Reading a nanobody interface through its edits

The target is a single-stranded DNA-binding protein from Thermomonosporaceae: MMNSDFCAEIIGHIDSDIRQIELRDGVGCSFRIQTLRTYTDEWGVLHNKPMWIPVITFDTTMTAKITRDFPRGSFVQIISRELRWNEPRQAKNGKYYNNVDFVIDAIESARNEVPADAGVIAGVTV

The starting binder is a 115-residue nanobody: QVQLVESGGGLVQAGGSLRLSCAASGFDIEFGSFYWYRQAPGKEREWVAAIYVLFNLKEYADSVKGRFTISRDNAKNTVYLQMNSLKPEDTAVYYCYVETEDEYWGQGTQVTVSA

This is the structural model for those sequences.
Amino acid sequence: MMNSDFCAEIIGHIDSDIRQIELRDGVGCSFRIQTLRTYTDEWGVLHNKPMWIPVITFDTTMTAKITRDFPRGSFVQIISRELRWNEPRQAKNGKYYNNVDFVIDAIESARNEVPADAGVIAGVTV
Amino acid sequence: QVQLVESGGGLVQAGGSLRLSCAASGFDIEFGSFYWYRQAPGKEREWVAAIYVLFNLKEYADSVKGRFTISRDNAKNTVYLQMNSLKPEDTAVYYCYVETEDEYWGQGTQVTVSA
């Protein structure tokens, strides 16, 4: 028996309205997580790359948890084990964007903690 | 629907200052990420500044760092670009841009810096 899996961890801020999805037997929801990938190039220069990751759930219990506990702006950790492929959507500017949703397996609060620097724990902007 | 309206452009002598405004409607600037881009005639549009609101982080292109400042006023739902020590090479149409669920661009405002 082969052991095969897909798992994605998404850590960021909820940066959209939480849109409810009417289901035959309940409600789901969808929204976007803004992540910020930080990397250092070959010259040692720090860069930030924002990404908006679309997420979705079709589980009514999870929808209720999200609506109660994770308003827009919340900093969350999401585990996804499934992708949903949708028809590509054309934005108002004529640009097509990727129309893949990460199906939410788990969602919890995350802490937006700055890594410890020399002597700076209480100050984020040293 | 989301709309971005830039204002505050104009003609200024080198060494002068301007403040651009980007008034947002249909969108709460407490969220999302806001950018200023510029495009000189015959050139590609280039990034100038960014504010990643939920991360409380600001970024600038090297060509403007130390001279330009991005900021916001949540009460007025407006994002600003303060441009100091202006140079002729800063002459361009300046665009406000926001990315959230979709991408939205303002109409642009002309900035002309004379020698």

The site is mostly strand, including target residues Ile11 to Ile14, Arg32, Gln34 to Leu36, Asn48, Pro50, Trp52 and Phe75, with loop residues such as Asp15 and Arg72. Numbering is sequential along each chain, without an antibody scheme. All structures and outcomes here are computed, and none has been measured. Each mutant is built on and compared with the best design so far, the incumbent. Initially that is the starting binder, which has no reliable modelled pose.

The first mutant carries F55W in CDR2, and the prediction is an improved binder. A pose emerges, with Trp55 against the target's His13, Gln34, Thr35, Leu36 and Phe75 and hydrogen-bonded to Gln34. The indole offers more surface than phenylalanine and an NH donor, and both may help. This becomes the incumbent.

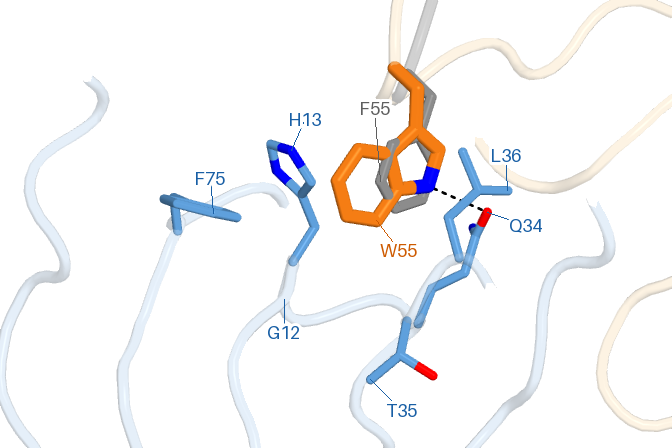
F55W beside target His13, Gln34, Leu36 and Phe75, with the old side chain gray, the new one orange and target residues blue. These views use one predicted model apiece and draw its polar contacts as dashes; the discussion ignores those that don't recur across predictions.

With E101G in CDR3, the binder is predicted to bind more tightly. Glu101 forms a salt bridge with target Arg32, whereas glycine only grazes Arg32 and Trp52. However, the backbone of binder Thr100 now hydrogen-bonds to Arg32, and binder Glu59 settles against target Asn48. Glycine may let the loop seat better, outweighing the lost charge pair. The edit is kept.

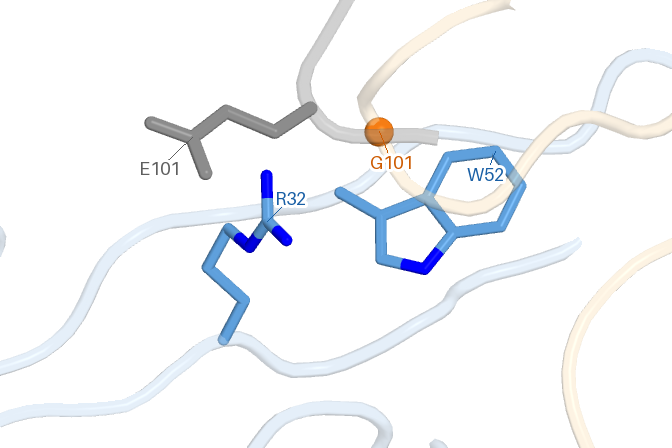
E101G with target Arg32 and Trp52.

Predicted binding under E59T, in CDR2, is preserved. Glu59 hydrogen-bonds to target Asn48, which the shorter threonine scarcely reaches, and the backbone bond from binder Gly32 to target Asp15 also goes. Both seem dispensable, but the incumbent stays.

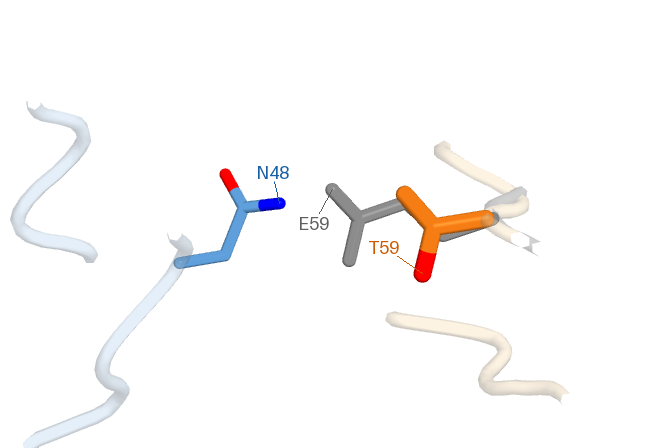
E59T with target Asn48.

The edit W55M greatly loosens the modelled grip. Trp55 spans the target surface from Gly12 and His13 to Leu36 and Phe75, but methionine yields no reliable pose. A flexible hydrophobic chain apparently cannot replace the flat ring and its bond to Gln34.

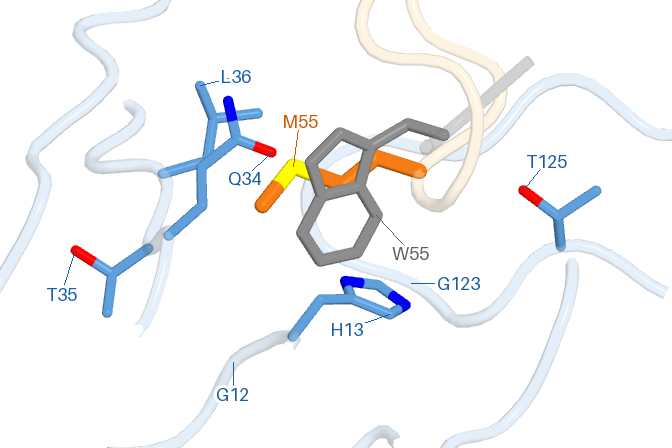
W55M with target His13, Gln34, Thr35 and Leu36.

For E99Y in CDR3, the computed verdict is a severely impaired binder. Glu99 lies against target Trp52, and with tyrosine the pose becomes uncertain. An aromatic pair might sound attractive, but there may be no room for another ring.

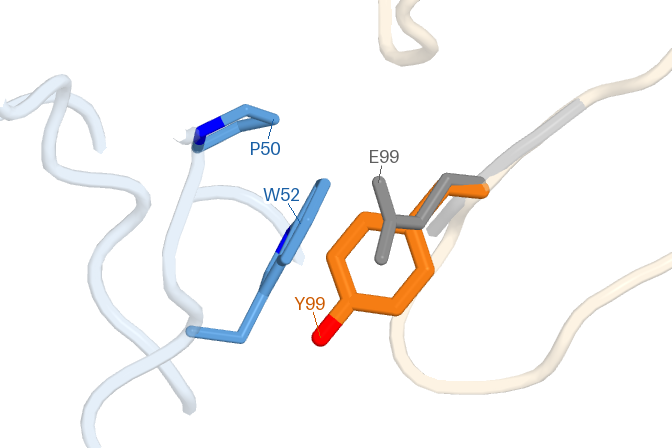
E99Y overlaid on the earlier pose, with target Pro50 and Trp52.

With Y35F in CDR1 and Y52F and L54P in CDR2, the binder is expected to bind far less tightly, and no dependable pose remains. In the incumbent, Tyr35 grazes target Pro50, Tyr52 meets Asn48 and Pro50, and Leu54 makes a backbone hydrogen bond to His13. Proline lacks a backbone NH and could disrupt that bond, but the missing tyrosine hydroxyls may matter too.

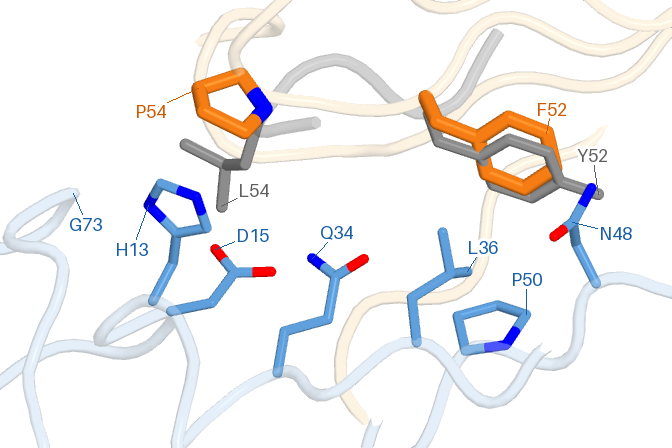
L54P and Y52F overlaid on the earlier pose, with target His13, Asp15, Asn48 and Pro50.

Predicted binding under E59T together with the CDR3 edits E99D and E103N is improved. Thr59 again largely releases target Asn48, Asp99 retains the contact with target Trp52, and position 103 has no steady partner before or after. E59T alone is neutral, which suggests a role for the CDR3 edits, but the contacts do not explain the gain. All three enter the incumbent.

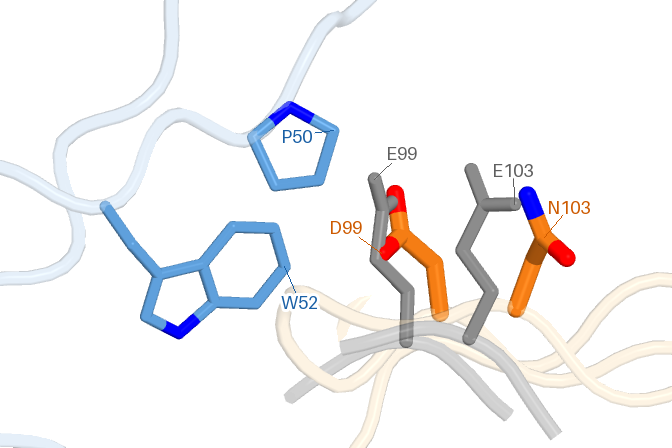
E99D and E103N with target Pro50 and Trp52.

The binder next takes S33L and Y35M in CDR1, plus G101F, and its predicted grip is much weakened. The original residues only brush the target: Ser33 at Gln34 and Pro50, Tyr35 at Pro50, and Gly101 at Arg32 and Trp52. The mutant has no trustworthy pose. Leucine or phenylalanine may crowd the interface, though no single edit can be blamed.

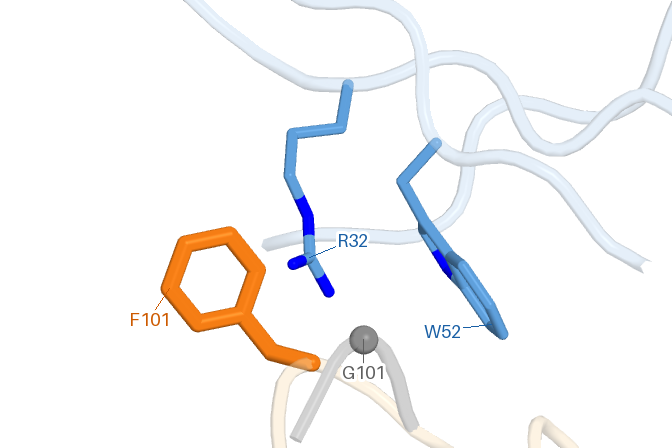
G101F overlaid on the earlier pose, with target Arg32 and Trp52.

For D102E in CDR3, the prediction is an impaired binder. Neither acid holds a steady target contact, yet the pose shifts. Binder Trp55 gains target Val114, while binder Tyr52, Leu54 and Asp99 lose Leu36, Asp15 and Trp52 respectively. The effect is presumably indirect, perhaps through loop shape.

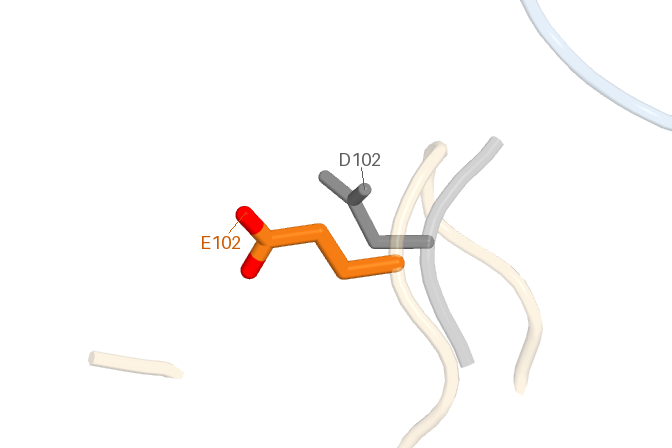
D102E, with the old binder overlaid on the new pose and no target residue close enough to draw.

With F31L and S33N in CDR1, plus Y52R, the binder appears far weaker in the model, and its pose is unresolved. In the incumbent, Phe31 rests against target Arg72, Ser33 is marginal, and Tyr52 contacts Leu36, Asn48 and Pro50 while hydrogen-bonding to the Asn48 backbone. Losing either aromatic ring could be costly, but the edits cannot be separated.

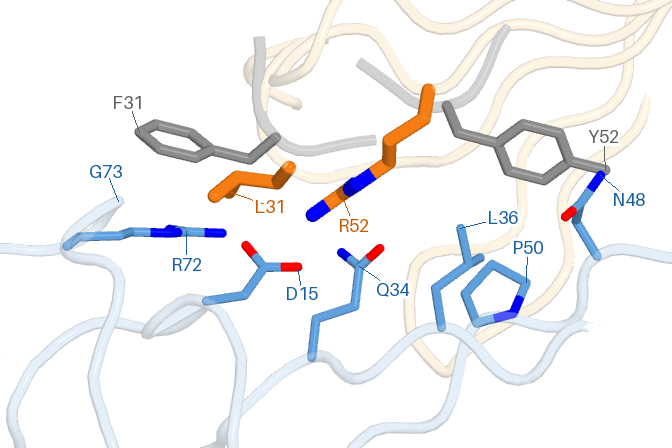
Y52R and F31L overlaid on the earlier pose, with target Leu36, Asn48, Pro50 and Arg72.

Predicted binding under S33V is greatly improved. Where serine skims target Gln34 and Pro50, valine nestles against Pro50 and Trp52. A compact hydrophobic group plausibly fills the space beside these rings. Binder Phe31 also gains contact with target Asp15 and a backbone hydrogen bond to Gln34, while binder Tyr52 gives up Pro50 and Leu54 gives up Asp15. This mutant is the new incumbent.

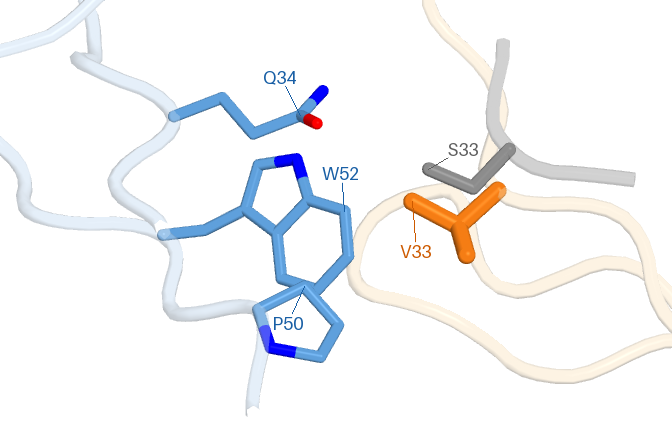
S33V with target Gln34, Pro50 and Trp52.

The edit Y52T sharply loosens the computed grip. Binder Tyr52 lies against target Leu36 and Asn48, and threonine leaves no convincing pose. It retains a hydroxyl but probably lacks the ring's reach and surface.

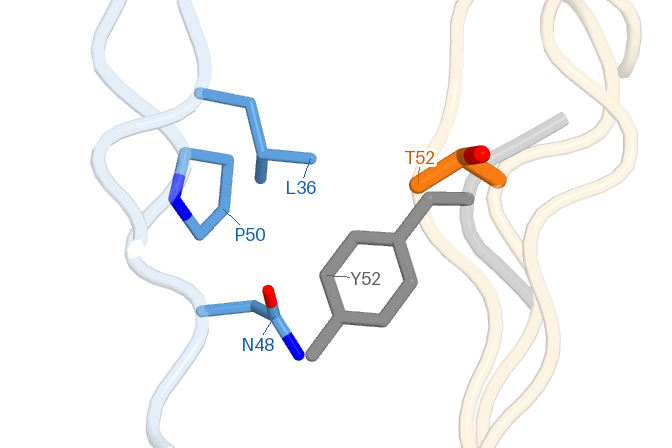
Y52T overlaid on the earlier pose, with target Leu36, Asn48 and Pro50.

For W55R, the predicted verdict is a much poorer binder. The pose in which Trp55 covers target His13, Leu36 and Phe75 is no longer supported. Arginine is large and donates hydrogen bonds, but its charge and flexibility probably suit this partly hydrophobic patch badly.

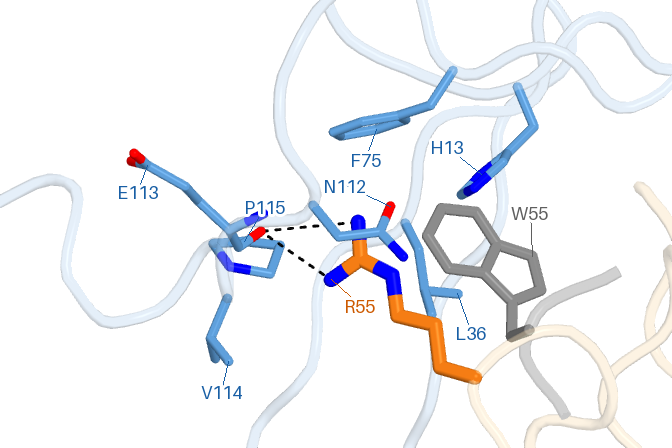
W55R with target His13, Leu36, Phe75 and Val114.

With Y35R, the binder is predicted to bind about as tightly. Both side chains only graze target Pro50, so this peripheral position seems able to tolerate very different chemistry. The incumbent keeps Tyr35.

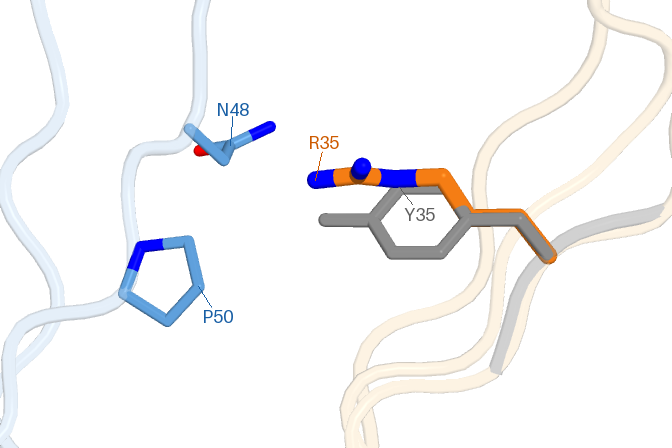
Y35R, with the old binder overlaid on the new pose, beside target Asn48 and Pro50.

Modelled binding under N56D in CDR2, D99K and G101Y is impaired. Position 56 loses a faint contact with target Val126, Lys99 still meets target Trp52, and Tyr101 leans on Arg32. The backbone bond from binder Thr100 to Arg32 disappears. Since that bond arrives with Gly101, tyrosine may disturb it, though either charge change could also contribute.

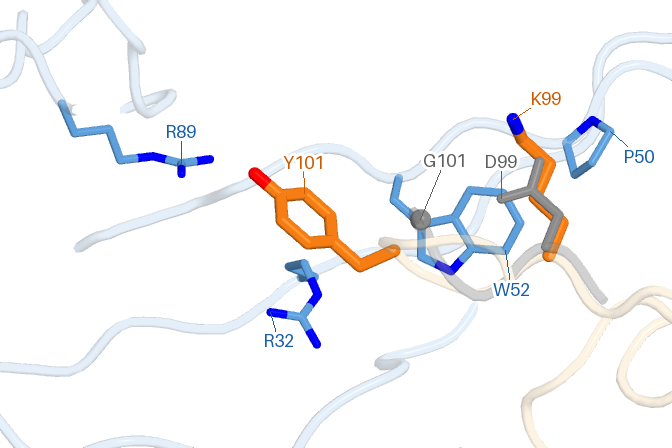
G101Y and D99K with target Arg32, Pro50, Trp52 and Arg89.

The binder is altered by V33F, Y52N and, also in CDR2, K58T, and its expected grip is far looser. No reliable pose survives. Phenylalanine may overfill the space Val33 occupies beside target Pro50 and Trp52, and asparagine removes the ring lying against Leu36 and Asn48. Lys58 has no steady contact to lose, but the blame remains unassigned.

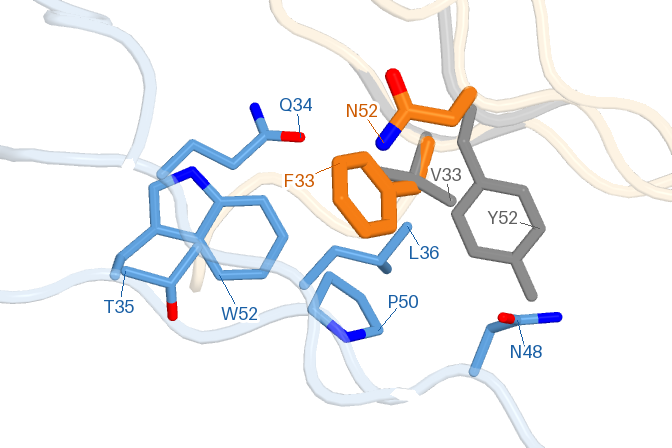
Y52N and V33F overlaid on the earlier pose, with target Leu36, Asn48, Pro50 and Trp52.

For L54I, the prediction is an equivalent binder. Isoleucine still contacts target His13, without leucine's backbone hydrogen bond to it or its contact with Gln34. That bond therefore seems inessential here, which cautions against blaming its loss for the L54P combination's result. The incumbent stays.

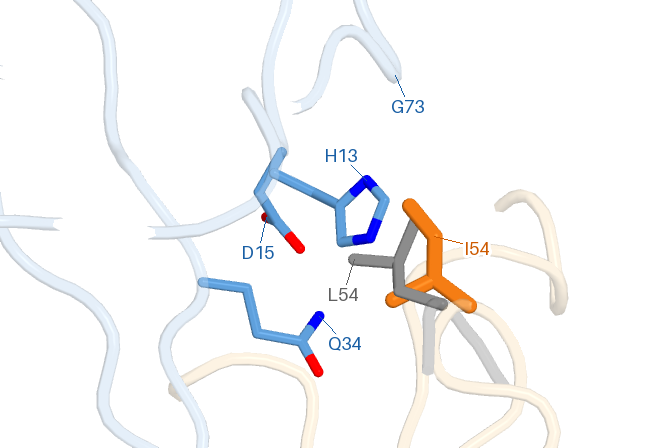
L54I with target His13, Asp15, Gln34 and Gly73.

The best design overall carries S33V, F55W, E59T, E99D, E101G and E103N. It has a confidently modelled interface and is predicted to bind far better than the start: QVQLVESGGGLVQAGGSLRLSCAASGFDIEFGVFYWYRQAPGKEREWVAAIYVLWNLKTYADSVKGRFTISRDNAKNTVYLQMNSLKPEDTAVYYCYVDTGDNYWGQGTQVTVSA

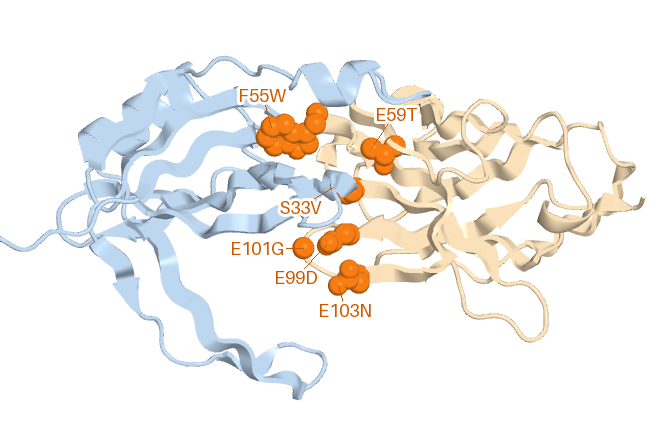
The final complex, with the target pale blue, the binder pale orange and side chains that differ from the start as orange spheres.

The predictions favor tryptophan at binder position 55, covering target Gly12, His13, Thr35, Leu36 and Phe75 and hydrogen-bonding to Gln34. They favor compact, hydrophobic valine at 33 against target Pro50 and Trp52, and tyrosine at 52 against Leu36 and Asn48. Binder Phe31 adds contacts with target Asp15 and Arg72 and a backbone bond to Gln34, while leucine or isoleucine serves at 54 beside His13. In CDR3, the favored arrangement has an acidic residue at 99 beside target Trp52 and glycine at 101, with the Thr100 backbone bonded to Arg32. Binder positions 35 and 59 allow some freedom.

The predictions argue against phenylalanine, methionine or arginine at 55, threonine at 52, tyrosine at 99 and glutamate at 102. Larger residues at 33, aromatics at 101 and proline at 54 are also suspect, although they are tested only alongside other edits.